A tryptophan on a strand, close to a short helical stretch, is the landmark of this site on the head-tail adaptor protein from Caldilinea sp. The binder is an antibody Fv. Every structure and binding effect described here is computed, and none has been measured.

The target sequence, which may be one domain of the protein: MASSVVGKNQAATAFNKVWRMLGKPTLSIVVPISEWVLPTGVNYSRHYDQFVDENGVAVNVDWASQPSLSSPFLTRQAPRSVRLQLPGQSTVNEMTVVLPWSSIAQERIAAAWGVNINGQIYRVRSWECQPAGVDDPASIAVQLAEENR

The starting design: VH: DVQLQESGPSLVKPSQTLSLTCSVTGDAVTKGEWSWIRKFPGNRLEYMGYVLGKGDAVYNPSLKSRISITRDTSKNQYYLDLNSVTTEDTATYYCANLERFYWGQGTLVTVSA VL: DIVLTQSPATLSVTPGNSVSLSCRASQSVRHKLHWYQQKSHESPRLLIKYAPIRASGIPSRFRGRGRGTRFRLSINSVETEDFGMYFCQQSGGTPTTFGGGTKLEIK

Numbering runs sequentially along each chain. Antibody residues carry VH or VL, and all others belong to the target. Each design is made from the incumbent, the best so far, and compared with it.

What does VL I53L do in CDR-L2, where the isoleucine rests against Gln106, Glu107 and Trp127?

It is predicted to impair binding severely. Leucine still meets Gln106 and Glu107 but loses Trp127. Since the two side chains are isomers, the position of the branch probably matters more than bulk.

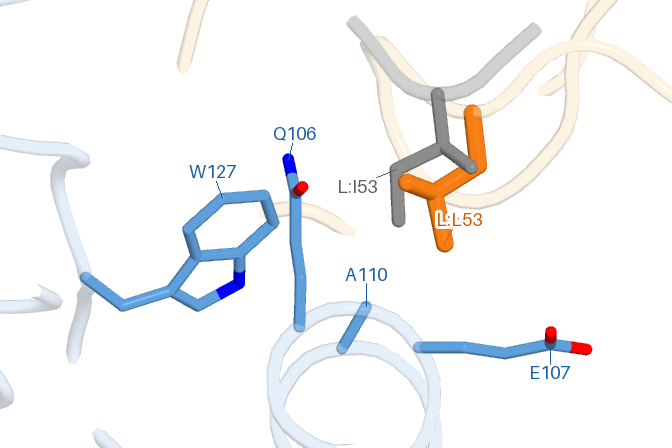
VL I53L, with the old side chain in gray, the new one in orange, and target Gln106, Glu107, Ala110 and Trp127 in blue. Throughout, dashed lines are the polar contacts of just the one model drawn; only those that persist from model to model count as bonds in the text.

How does VL I53V fare against the same patch?

The modelled interaction gets much weaker, and no reliable pose emerges. Valine keeps isoleucine's branching but is one carbon shorter, so reach may matter as well as shape. The isoleucine stays.

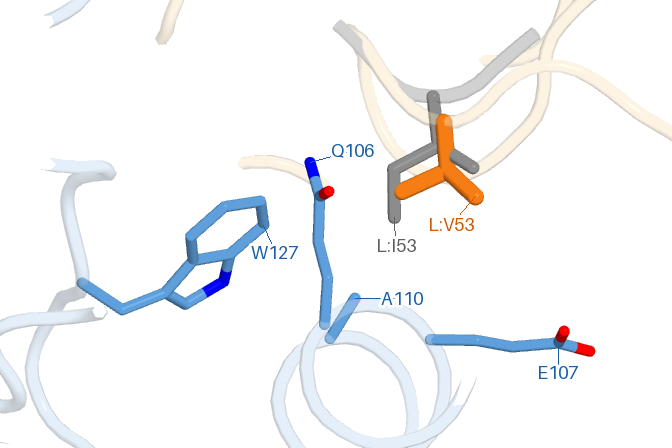
VL I53V beside target Gln106, Glu107, Ala110 and Trp127.

What about VL A55G, at a CDR-L2 alanine with no lasting target contact?

The mutation is predicted to be tolerated, without a gain that would displace the incumbent. Glycine makes no stable contact either, and the methyl group seems dispensable.

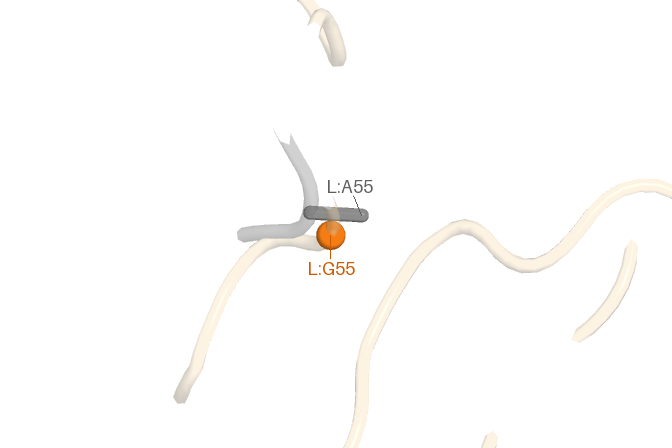
VL A55G, with no target residue near enough to be drawn.

What follows from VH K31H, which replaces a CDR-H1 lysine that has no settled partner on the target?

Predicted binding is about the same, and the lysine is kept. Histidine also finds no regular partner, which may be why the swap matters little.

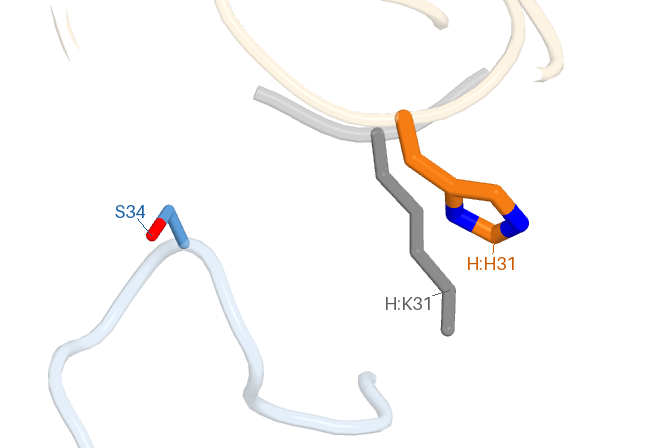
VH K31H with target Ser34.

VH Leu52 in CDR-H2 lies against Asn43 and Tyr44, so what comes of VH L52F?

The modelled interaction holds level. Phenylalanine sits further along the strand, on Tyr44 and Ser45, apparently trading one contact for another of similar worth. Leucine remains.

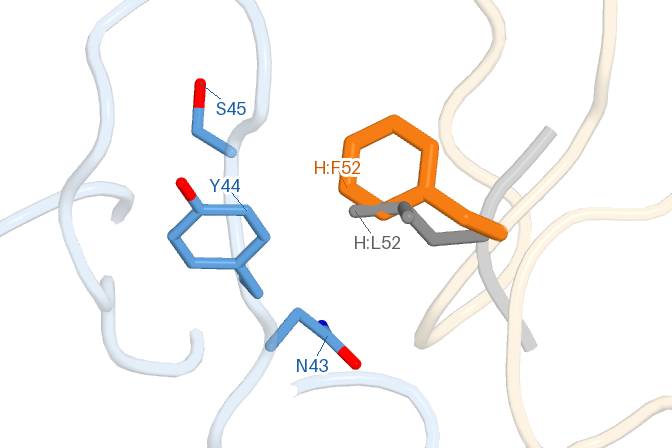
VH L52F with target Asn43, Tyr44 and Ser45.

What happens with VL R30K, where the CDR-L1 arginine hydrogen-bonds to the backbone of Val124?

This design is predicted to bind about as tightly as the incumbent, which stands. Lysine loses the bond and only grazes Arg125. Either that bond adds little, or keeping a positive charge is enough.

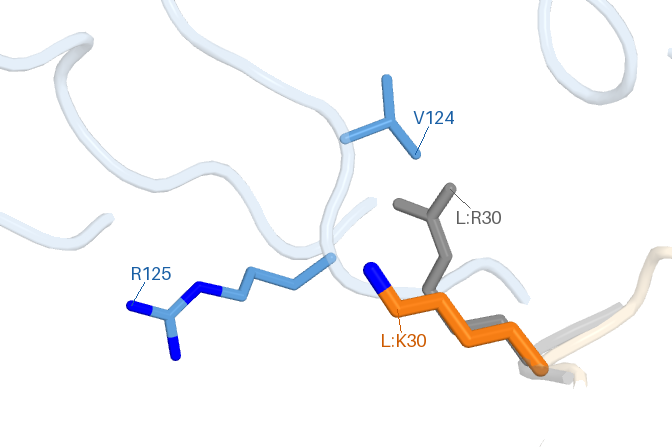
VL R30K with target Val124 and Arg125.

How does VL I53Q compare with the isoleucine that touches Gln106, Glu107 and Trp127?

It is predicted to be highly damaging, and the antibody can no longer be placed with confidence. A flexible, polar glutamine is presumably a poor stand-in for a hydrophobic side chain. Together with leucine and valine, it suggests that the patch suits isoleucine's particular shape.

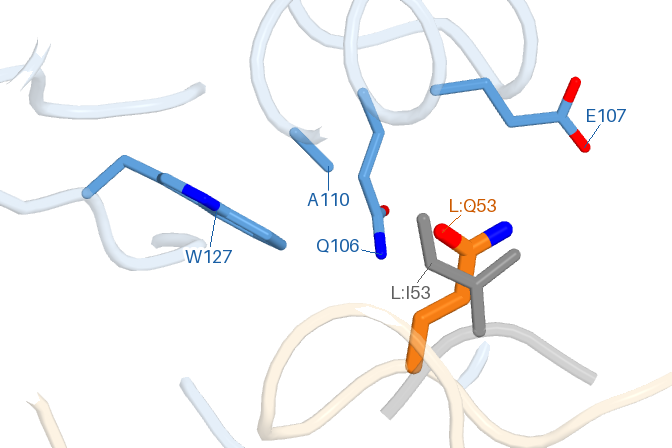
VL I53Q beside target Gln106, Glu107, Ala110 and Trp127.

What is the effect of VL G92E, at a CDR-L3 glycine that makes no consistent contact with the target?

It is predicted to improve binding, and this design becomes the incumbent. Glutamate makes no consistent contact either, so the contacts do not explain the gain. A less flexible loop or a shift in overall charge is possible.

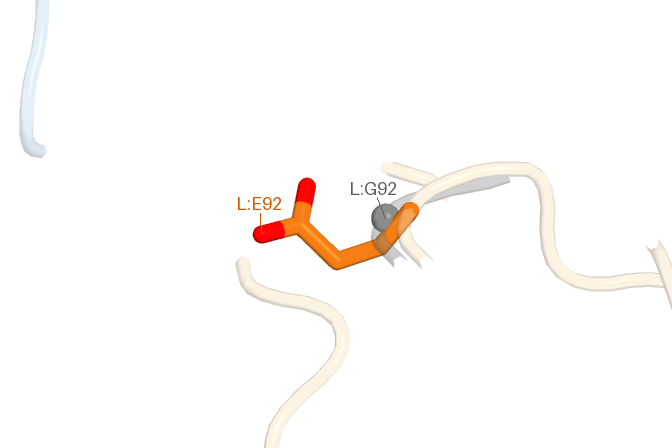
VL G92E, with no target residue close enough to show.

Where does VH K31R lead, given that the lysine has no firm hold on the target?

Predicted binding hardly moves, and the mutation is not adopted. Arginine, like histidine, forms no lasting contact, so this position seems to contribute little directly.

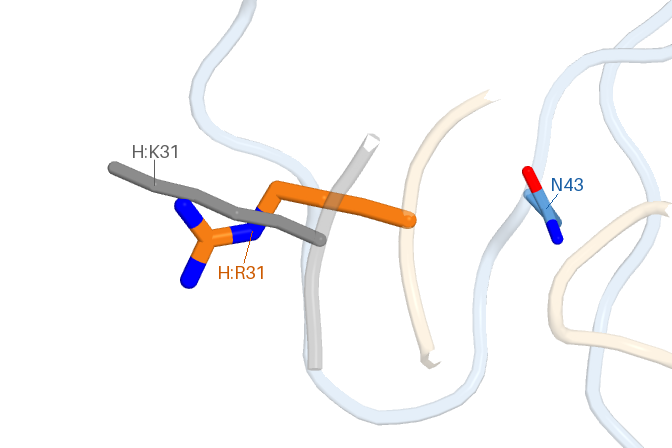
VH K31R with target Asn43.

What does VL P52G do to CDR-L2, whose proline leans on Trp127?

It is predicted to diminish binding, so proline stays. Glycine leaves Trp127 and merely brushes Gln106, and a new hydrogen bond from VH Lys54 to the Asp53 backbone does not compensate. Proline probably offers the tryptophan a nonpolar surface while stiffening the loop.

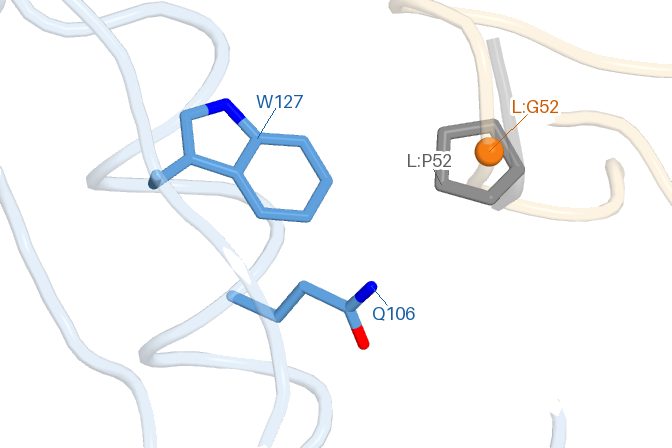
VL P52G with target Gln106 and Trp127.

In CDR-L1, VL His31 touches Ser126 and Trp127 and hydrogen-bonds to the Trp127 backbone. What does VL H31Q bring?

The modelled interaction gets stronger, and the mutation joins VL G92E in the incumbent. Glutamine keeps the histidine's contacts, while new hydrogen bonds link VL Lys32 to the Ala110 backbone and VL Arg67 to Ser126. The more flexible amide may satisfy the same backbone partner while letting nearby residues settle closer.

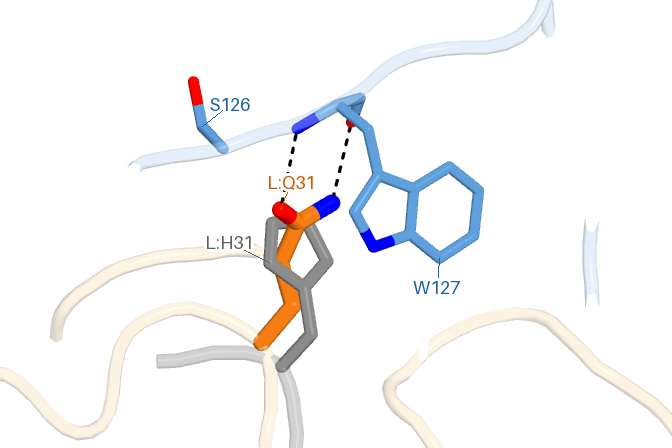
VL H31Q with target Ser126 and Trp127.

How does VH K54V play out in CDR-H2, where the lysine lies against Asn43?

It is predicted to boost binding and is carried forward. Valine nestles among Gly41, Val42, Asn43, Asp53 and Glu54, with a backbone hydrogen bond to Asn43. VH Thr30 and VH Gly53 gain backbone bonds to Asn43, as does VL Gly93 to Arg46. A compact, branched side chain likely fits between these target loops and lets the antibody's main chain approach.

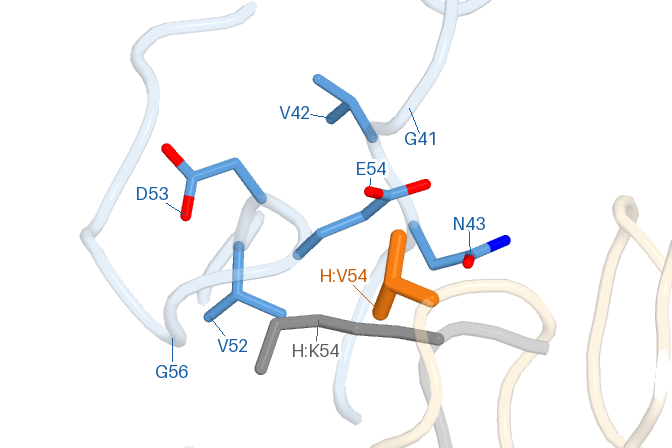
VH K54V among target Gly41, Val42, Asn43, Asp53 and Glu54.

And VH V54F, which puts a ring where valine meets Gly41, Val42, Asn43, Asp53 and Glu54?

This design is predicted to bind more weakly, so valine remains. Phenylalanine touches only Asn43 and Val52, and the backbone bonds of VH Gly53 and VL Gly93 disappear. Like the long lysine, the ring is probably too large to allow a close approach.

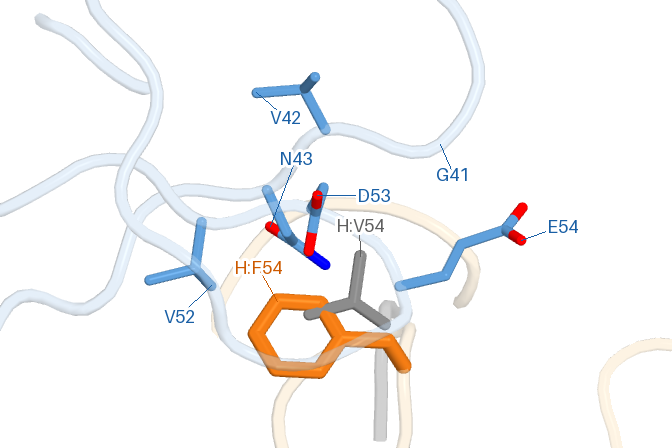
VH V54F among target Gly41, Val42, Asn43, Val52, Asp53 and Glu54.

What comes of VH Y50R, at a CDR-H2 tyrosine that just skims Arg46 and His47?

It is predicted to diminish binding sharply and is dropped. Arginine finds no stable contact. VH Val54 picks up Ser45 and Val52, but Asn43 loses its backbone bonds with VH Thr30 and VH Gly53 and its contact with VH Leu52. A positive charge near Arg46 may be repelled, or the tyrosine may support the loop's shape.

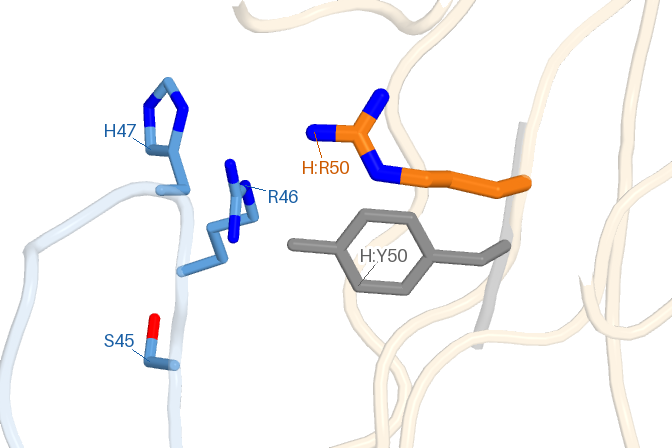
VH Y50R with target Ser45, Arg46 and His47.

On the other chain, VL Tyr50 in CDR-L2 covers Ala110 and Ala111. What does VL Y50E do there?

The modelled interaction gets weaker, and the incumbent stands. Glutamate reaches only Ala110, and the backbone bond between VL Gly93 and Arg46 is lost. These helical alanines offer a nonpolar surface that probably suits a ring better than a carboxylate.

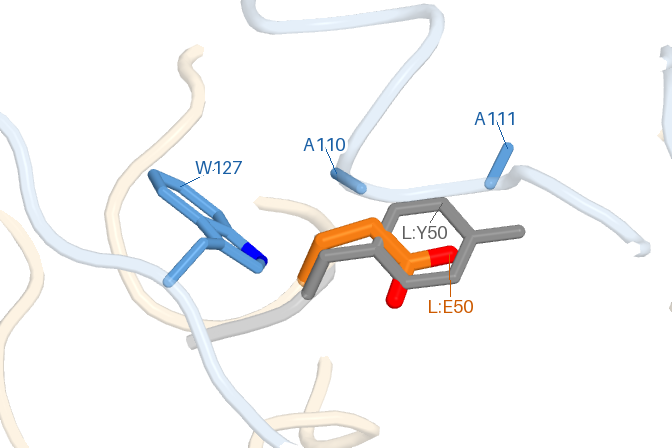
VL Y50E with target Ala110, Ala111 and Trp127.

What about VL Y50F, over the same alanines?

It is predicted to be tolerated, with no clear gain, so tyrosine is kept. Phenylalanine still covers Ala110 and Ala111, suggesting that the ring does the work and the hydroxyl is optional.

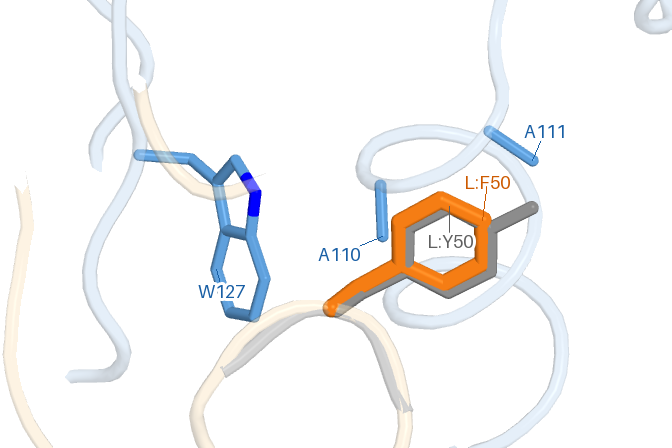
VL Y50F with target Ala110, Ala111 and Trp127.

How does VL T94Q fare in CDR-L3, where the threonine hydrogen-bonds to Arg46?

Predicted binding is essentially unchanged, and threonine stays. Glutamine lies against Arg46 and bonds to its backbone, but VL Gly93 loses its own bond to that residue. The gain and loss plausibly cancel.

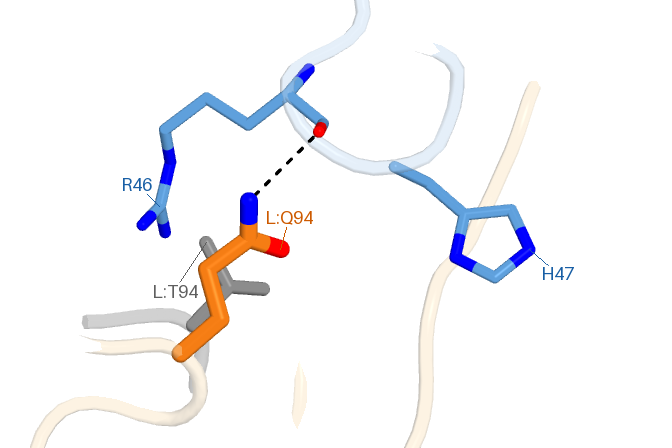
VL T94Q with target Arg46 and His47.

The best design overall carries VL G92E, VL H31Q and VH K54V. It is predicted to bind far more tightly than the starting design, and its interface is modelled with confidence.

Its sequence: VH: DVQLQESGPSLVKPSQTLSLTCSVTGDAVTKGEWSWIRKFPGNRLEYMGYVLGVGDAVYNPSLKSRISITRDTSKNQYYLDLNSVTTEDTATYYCANLERFYWGQGTLVTVSA VL: DIVLTQSPATLSVTPGNSVSLSCRASQSVRQKLHWYQQKSHESPRLLIKYAPIRASGIPSRFRGRGRGTRFRLSINSVETEDFGMYFCQQSEGTPTTFGGGTKLEIK

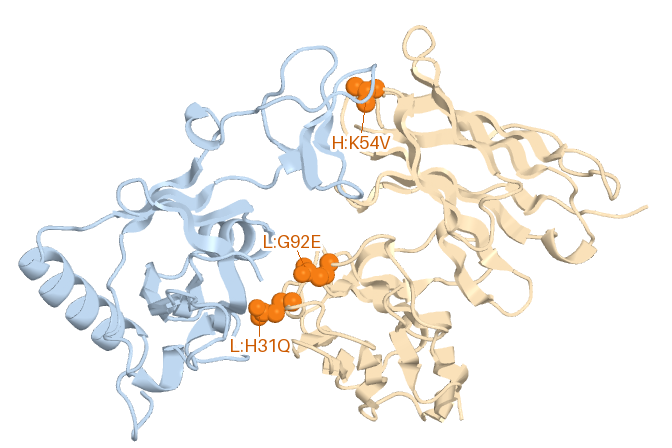
The whole final complex, with the target in pale blue, the antibody in pale orange and the side chains changed by VL G92E, VL H31Q and VH K54V as orange spheres.

What, then, does this target want from a binder?

Around Trp127 and the nearby helix, the predictions favor closely fitted nonpolar side chains: isoleucine at VL 53, proline at VL 52 and an aromatic ring at VL 50. They prefer glutamine to histidine at VL 31 as a partner for the Trp127 backbone. Salt bridges from VL Lys49 to Glu107, VL Arg54 to Asp135 and VH Glu33 to Arg46 appear in both the starting and best designs, though no mutation tests them.

Around Asn43 and Arg46, the predictions favor a compact valine at VH 54, accompanied by backbone hydrogen bonds, and tyrosine over arginine at VH 50. Glutamate is preferred to glycine at VL 92 for reasons that remain unclear. VH 31, VH 52, VL 30, VL 55 and VL 94 accept the substitutions tried. The changes to avoid, as modelled, are reshaping VL Ile53 even conservatively, removing the ring of VL Pro52, putting a long or bulky side chain at VH 54, and trading the tyrosine for arginine at VH 50 or glutamate at VL 50.